Biochemist: The target is a histidine kinase from Sphingomonadaceae, possibly just one domain of it, and the binder is a nanobody.

Target sequence: MDHPVILFASDPALLSALRFSLTLEGFDVRGDAERPTSRMCLVIDQGFRGDGLAWLASLRAEGNASPAILLVTHPDRTLRASAAALGARLIEKPLTGDELTDALTDILTYHPAA

Starting design: QVQLQESGGGLVQAGGSLRLSCAASGRTFSILSMGWFRQAPGKEREFVATVGWRGGSTVYADFVKGRFTLSRDNAKNMVYLQMNSLKPEDTAVYYCGALDGGGWYSGGGGRFYWGQGTQVTVSS

Predicted complex (target, then binder):
């Protein structure tokens, strides 16, 4: 079962590029007007609504347990720890070719150790 | 499954302190993070503080402003919230919460576990 990917980016150029590239890779891409469910994978830009990590914290407070990727520029140790504390994997911008799609594939096709 | 048990809530005067505890038990190996959330009457539940399960730093909501300290004891599967300089606006039910990524493996989303909550009341 394909998990939808929902994008949270306030920069329109970034949002358009992500939607285009992920759709070409076959992901079911949703916009930020849709309420995220725990069956979705979240892709959140650091700058979304001024603070993408704070927004993820509000989703966790609602009980959202989705896998989350936080897109960041120049993360420091504190940001990495904060992302881990909220269950987000970091990917550094600018994005390299397969980095985001590999991360999404790992999350969406992961199988439990038998 | 994971069970969370809070303790330490109560009635305290403004400026006072309380220490909340949360014990996690059950199948905890896929827990990614654990921490505290709160819900005041008529409001939505809000994030207070969490820490990554495999280690790392704690993250706090902006309203904490250094008044609360989250710590953990991995050997006992415990997290604690030391709450100092309490204000009447801190009055809420405080929930221990845990993010479990294990559900991702079954083609579902993750799972978020909640404790039953512990009441903190700060009188002016």
């Amino acid at each position: 079962m394909d998990h939808p990917v929902i994008l949270f980016a306030s920069d329109p150029a970034l949002l358009s590029a992500l939607r285009f590239s992920l759709t070409l890779e076959g992901f079911d891409v949703r916009g930020d007007a849709e309420r995220p469910t725990s069956r979705m994978c979240l892709v959140i830009d650091q700058g979304f609504r001024g603070d993408g990590l704070a927004w993820l914290a509000s989703l966790r407070a609602e009980g959202n347990a989705s896998p989350a990727i936080l897109l960041v520029t120049h993360p420091d140790r504190t940001l990495r720890a904060s992302a881990a504390a909220l269950g987000a994997r970091l990917i550094e911008k600018p994005l390299t070719g397969d980095e985001l799609t590999d991360a999404l594939t790992d999350i969406l096709t992961y199988h439990p150790a038998a | 499954q994971v069970q969370l048990q809070e303790s330490g809530g109560g009635l305290v005067q403004a400026g006072g302190s309380l220490r909340l505890s949360c014990a996690a038990s059950g199948r905890t190996f896929s827990i990614l993070s654990m921490g505290w959330f709160r819900q005041a009457p008529g409001k939505e539940r809000e994030f207070v503080a969490t820490v990554g399960w495999r280690g790392g730093s704690t993250v706090y909501a902006d309203f904490v402003k250094g008044r609360f300290t989250l710590s953990r004891d991995n050997a006992k599967n415990m997290v604690y919230l030391q709450m100092n300089s309490l204000k009447p606006e801190d009055t809420a039910v405080y929930y221990c919460g845990a993010l479990d990524g294990g559900g991702w493996y079954s083609g579902g989303g993750g799972r978020f576990y909640w404790g039953q909550g512990t009441q903190v009341t700060v009188s002016s």

How does this design sit on the target?

Structural biologist: All the structures and binding effects here are computed, not measured. Numbering runs sequentially along each chain, not by an antibody scheme.

The nanobody uses its framework as well as its loops. Its Phe37, Phe47 and Trp114 cover a helical surface formed by target Ala57, Arg60, Ala61 and Leu86. From CDR1 and CDR2, Ser33, Thr50 and Val59 gather around target Ala85. In CDR3, Leu99, Trp104, Gly110 and Phe112 meet the target loop from Gly63 to Pro67. Each variant is compared with the best design so far, the template.

Biochemist: What happens on changing binder tyrosine 105 to methionine?

Structural biologist: The variant scores far below the template. In CDR3, Tyr105 rests against target Tyr110, and with methionine the nanobody has no reliable placement. The old contact alone does not explain so large an effect.

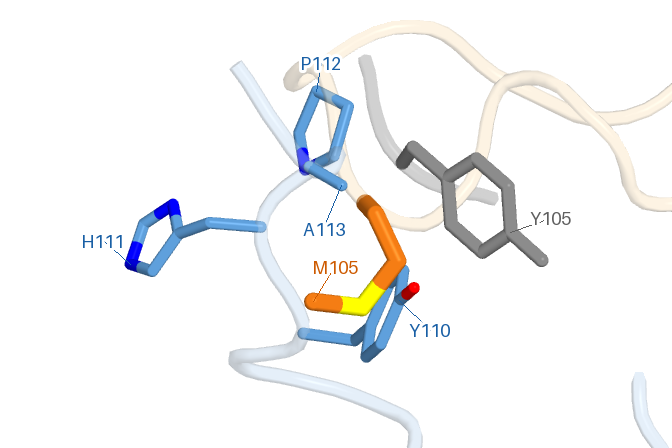
Tyrosine 105 to methionine, overlaid on the template's pose, with the old side chain gray, the new one orange, and target Tyr110 to Ala113 blue. Each close-up shows one of several predicted models, with close polar atoms joined by dashes; the text counts only contacts that most of the models share.

Biochemist: And glycine 110 to aspartate, in the same loop?

Structural biologist: That is a large predicted loss. Binder Gly110 makes a backbone-to-backbone hydrogen bond with target Ala65, whereas the variant cannot be positioned with confidence. Such a close approach may leave little room for a side chain, or need a backbone shape that glycine adopts easily.

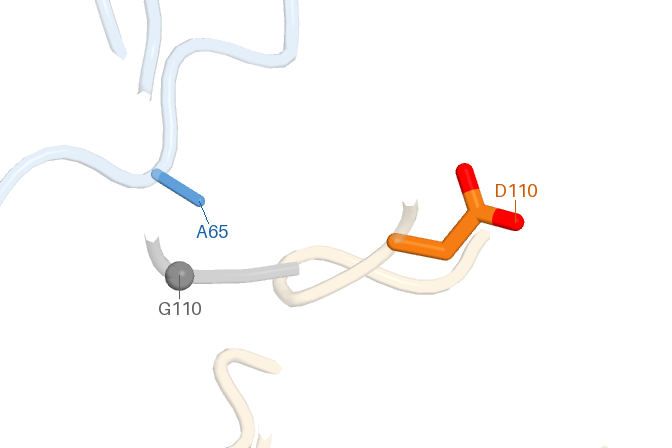
Glycine 110 to aspartate, overlaid on the template's pose beside target Ala65.

Biochemist: What about serine 33 to arginine together with glycine 55 to aspartate?

Structural biologist: The pair is predicted to bind far more weakly. Ser33 in CDR1 lies against target Ala85 and hydrogen-bonds to its backbone, while Gly55 in CDR2 has no consistent partner. No convincing complex emerges for the variant. Arginine may be too bulky for that spot, but the two substitutions cannot be separated.

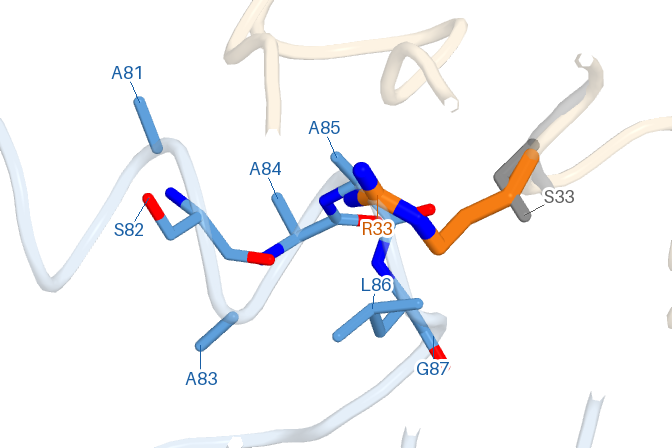
Serine 33 to arginine, overlaid on the template's pose by target Ala81 to Gly87.

Biochemist: How does glycine 109 to tyrosine fare?

Structural biologist: It is predicted to bind more tightly and becomes the template. Gly109 in CDR3 only grazes target Ser38 and Arg39. Tyrosine lies against target His3 and Arg39 and hydrogen-bonds to the arginine, although binder Tyr105 loses its contact with target Tyr110. A broad ring with a polar tip probably suits these side chains, which offer both flat faces and hydrogen-bonding groups.

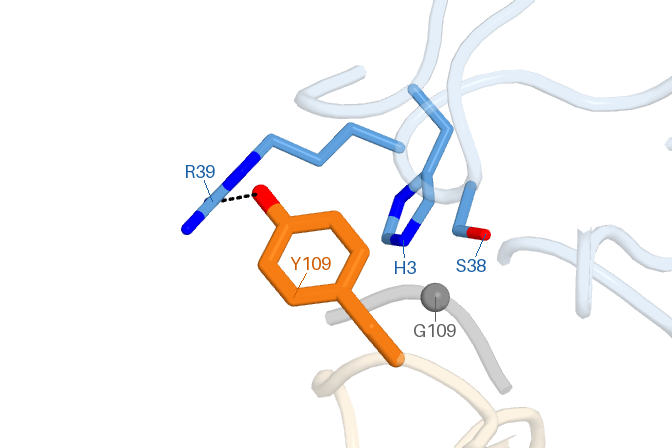
Glycine 109 to tyrosine, with target His3, Ser38 and Arg39.

Biochemist: What does leucine 99 to isoleucine do?

Structural biologist: This variant is expected to be a much weaker binder. Leu99 in CDR3 nestles against target Arg60 and Ala65, and with isoleucine the binding mode becomes uncertain. Both are hydrophobic and of equal size, so shape is the likely issue: isoleucine branches closer to the backbone.

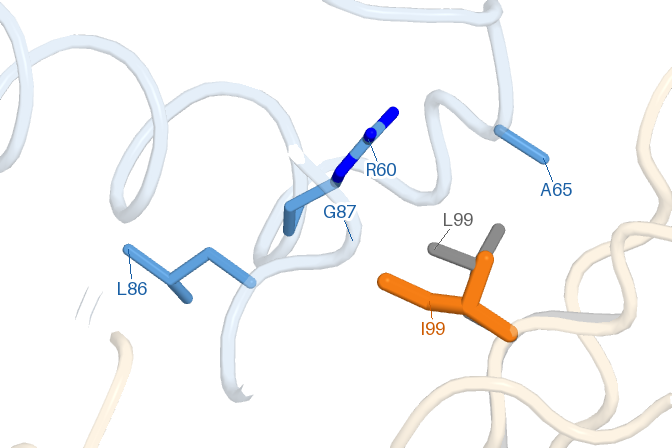
Leucine 99 to isoleucine, with target Arg60, Ala65, Leu86 and Gly87.

Biochemist: And leucine 32 to arginine, in CDR1?

Structural biologist: It scores far below the template. Leu32 merely brushes target Ala84, yet the arginine variant finds no dependable position. So faint a contact does not account for the result.

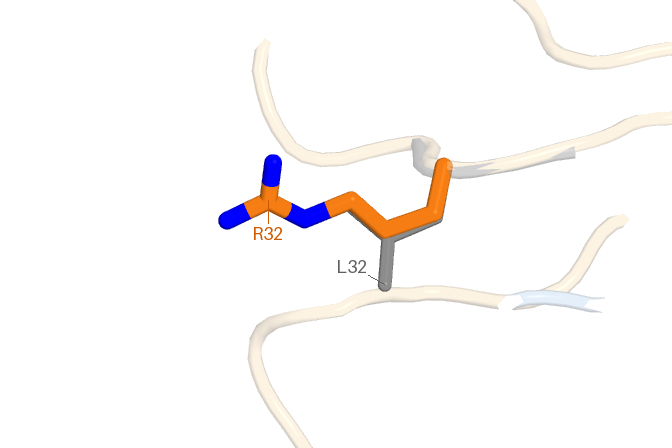
Leucine 32 to arginine, overlaid on the template's pose, with no target residue near enough to draw.

Biochemist: Suppose we take leucine 32 to tyrosine with glycine 56 to lysine?

Structural biologist: Predicted binding is about the same, so the template stays. Leu32 and CDR2's Gly56 skim target Ala84 and Ala81 respectively, and neither replacement holds a steady contact. Binder Ser33 also stops packing against target Ala85. Both substituted positions seem to lie at the rim of the interface.

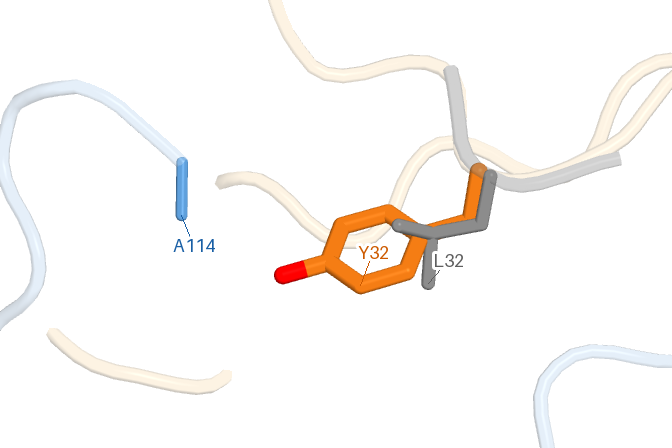
Leucine 32 to tyrosine, with target Ala114.

Biochemist: What comes of serine 57 to alanine plus tyrosine 109 to aspartate?

Structural biologist: A large predicted loss. In CDR2, residue 57 only grazes target Ala81 and Ala85, whether serine or alanine. Asp109 hydrogen-bonds to target His3, stays against Arg39 and forms a salt bridge with it. Those contacts look favorable and do not explain the outcome. Perhaps an ion pair, with its cost in shedding water, cannot replace the ring, but the alanine may contribute too.

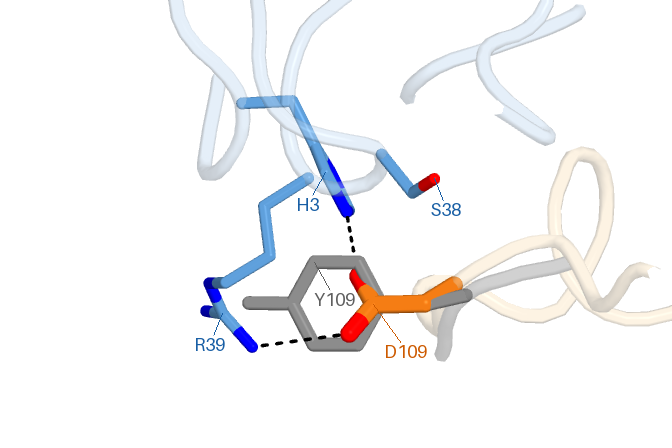
Tyrosine 109 to aspartate, with target His3, Ser38 and Arg39.

Biochemist: How about phenylalanine 112 to glutamine?

Structural biologist: The variant is predicted to bind much more weakly. Phe112 in CDR3 covers target Arg60 and Gly63, and with glutamine no trustworthy arrangement appears. A flat ring can lie over an arginine's hydrocarbon stem and the backbone exposed at a glycine, which a flexible polar side chain probably does less well.

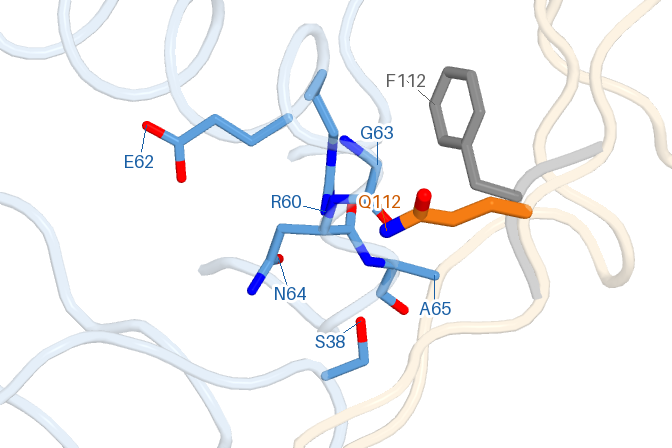
Phenylalanine 112 to glutamine, overlaid on the template's pose near target Arg60, Gly63 and Ala65.

Biochemist: And binder glycine 110 to leucine?

Structural biologist: That scores far below the template. In this template Gly110 is only in light contact with target Ala65, and leucine leaves the complex poorly defined. Since a charged and a hydrophobic replacement fare alike, glycine's small size or backbone freedom is probably what matters.

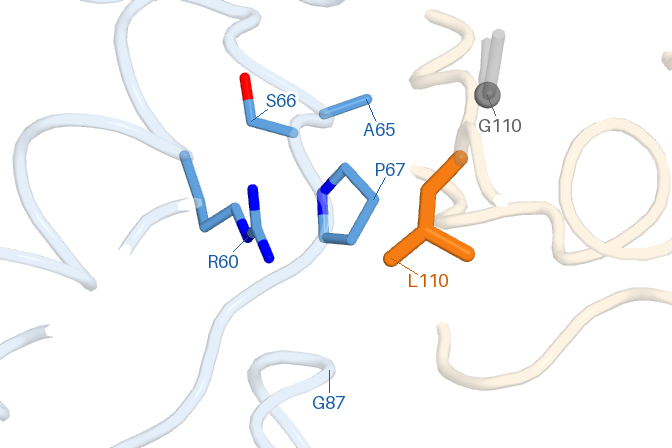
Glycine 110 to leucine, with target Arg60, Ala65, Ser66, Pro67 and Gly87.

Biochemist: What follows from valine 51 to isoleucine, in CDR2?

Structural biologist: It scores about level with the template and is not kept. Either residue just reaches target Ala85, so the extra carbon seems to find nothing useful to do.

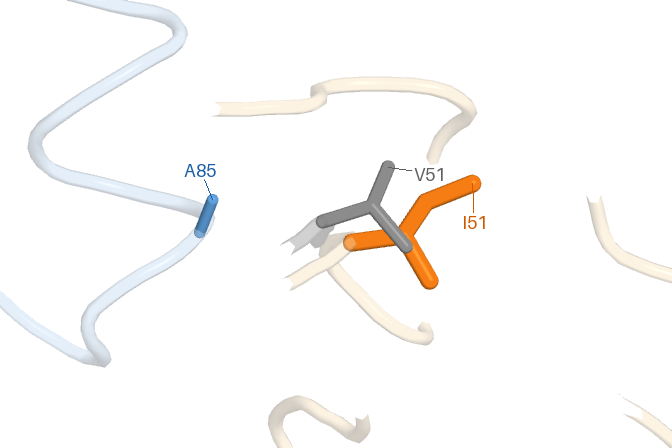
Valine 51 to isoleucine, with target Ala85.

Biochemist: What about leucine 32 to phenylalanine with tyrosine 109 to glycine?

Structural biologist: This is expected to be a weaker binder. Phe32 gains packing against target Gly87, and binder Gly110 makes backbone hydrogen bonds with target Ser38 and Ala65. But Gly109 gives up the tyrosine's hold on target His3 and Arg39, only skimming Ser38 and Arg39. Given the earlier single substitution at 109, losing the tyrosine is the likely cause.

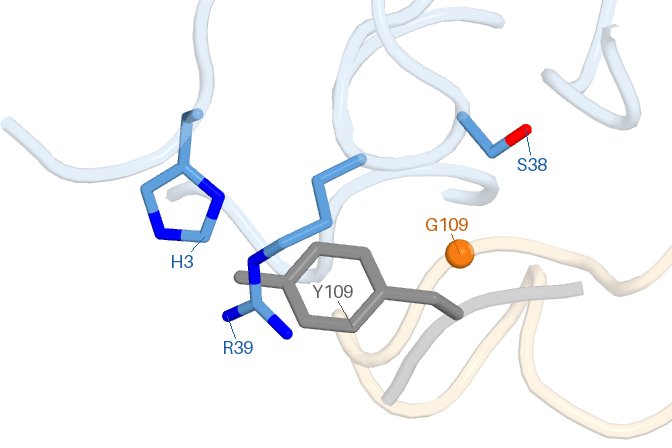
Tyrosine 109 to glycine, with target His3, Ser38 and Arg39.

Biochemist: And tryptophan 104 to aspartate?

Structural biologist: The predicted loss is large. Trp104 in CDR3 hydrogen-bonds to the backbone of target Ala65 and spreads over Ser66 and Pro67, while the variant has no secure placement. Tryptophan combines a wide nonpolar face with a hydrogen-bond donor, and aspartate presumably falls short because it offers neither.

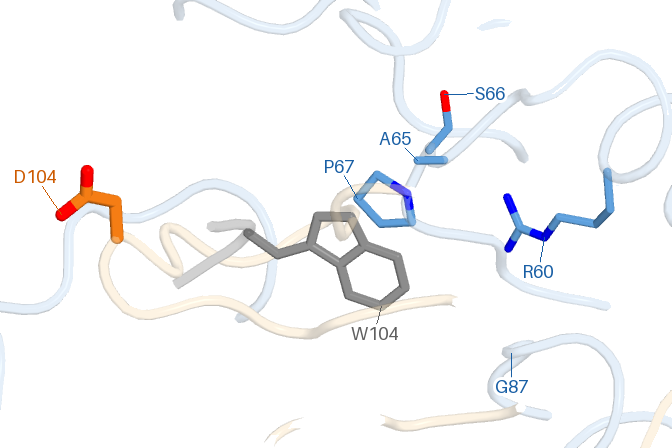
Tryptophan 104 to aspartate, overlaid on the template's pose near target Ala65, Ser66 and Pro67.

Biochemist: How do glycine 107 to proline and tyrosine 109 to serine do together?

Structural biologist: They are predicted to bind far more weakly. Gly107 in CDR3 lightly touches target His3 and Tyr110, and binder Tyr109 engages target His3 and Arg39. With both replaced, the nanobody's position is unresolved. Proline could restrict the loop, and serine lacks tyrosine's reach, so either or both may be responsible.

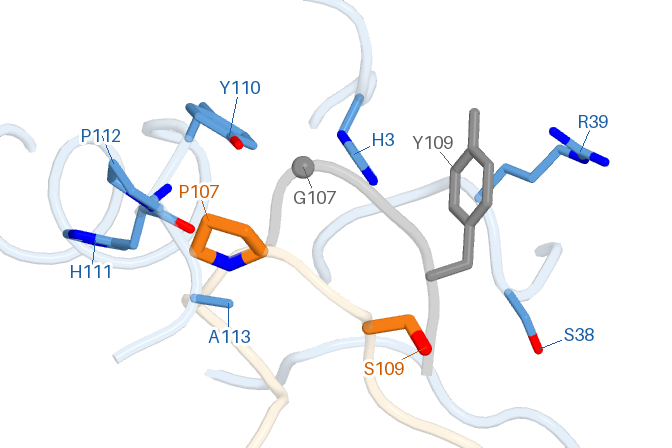
Glycine 107 to proline and tyrosine 109 to serine, overlaid on the template's pose near target His3, Arg39 and Tyr110.

Biochemist: What about serine 33 to valine with tyrosine 105 to asparagine?

Structural biologist: That is a predicted gain, and both join Tyr109 in the template. Val33 gives up serine's hydrogen bond to the backbone of target Ala85 but sits against both Ala85 and Leu86. Binder Tyr105, by now resting on target His111, gives way to an asparagine that hardly reaches target Ile107 and Thr109. A small hydrophobic residue plausibly suits the alanine and leucine patch, though neither substitution can be credited alone.

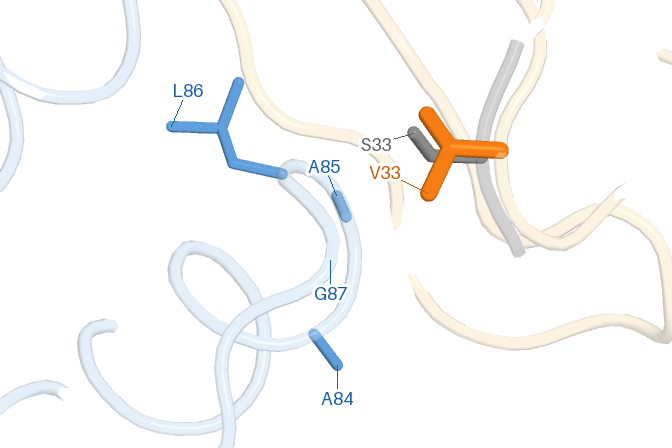
Serine 33 to valine, with target Ala84 to Gly87.

Biochemist: And glycine 52 to asparagine?

Structural biologist: It scores above the template and is carried forward. Gly52 in CDR2 scarcely meets target Ala85, whereas asparagine lies against target Ala84 and hydrogen-bonds to its backbone. Elsewhere, the backbone of binder Gly107 gains a hydrogen bond to target Asp2. Alanine offers polar partners only through its backbone, and a short amide seems well suited to reach them.

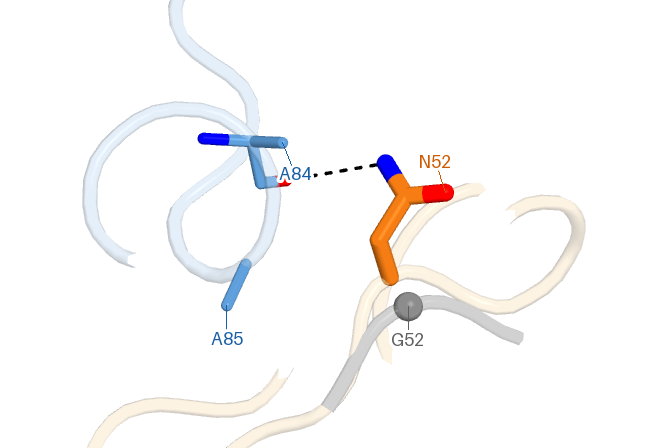
Glycine 52 to asparagine, with target Ala84 and Ala85.

Biochemist: Which design comes out best overall?

Structural biologist: That one, which is predicted to bind far more tightly than the start and has a confidently modelled interface. It carries serine 33 to valine, glycine 52 to asparagine, tyrosine 105 to asparagine and glycine 109 to tyrosine.

Final design: QVQLQESGGGLVQAGGSLRLSCAASGRTFSILVMGWFRQAPGKEREFVATVNWRGGSTVYADFVKGRFTLSRDNAKNMVYLQMNSLKPEDTAVYYCGALDGGGWNSGGYGRFYWGQGTQVTVSS

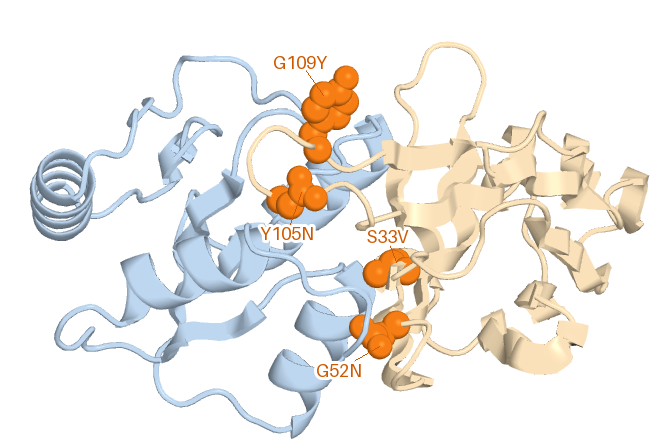
The whole final complex, with the target pale blue, the binder pale orange and side chains that differ from the start as orange spheres.

Biochemist: So what does this target want from a binder?

Structural biologist: The predictions favor closely fitted nonpolar side chains along target Arg60 to Pro67: leucine at binder position 99, tryptophan at 104 and phenylalanine at 112, with glycine kept at 110. At binder 109 they favor tyrosine, which offers target Arg39 both a ring and a hydrogen bond.

Around target Ala84 to Leu86, they favor compact residues that pack or reach the backbone: the binder's Asn52, and Val33, seen only alongside Asn105. Binder Phe37, Phe47, Thr50, Val59 and Trp114 also carry the modelled interface, though no variant tests them.

They argue against a side chain at binder 110, isoleucine at 99, methionine at 105, arginine at 32 and possibly 33, and trading the rings at 104, 109 or 112 for smaller polar residues. Here, even a variant that gains a salt bridge can be predicted to bind far more weakly.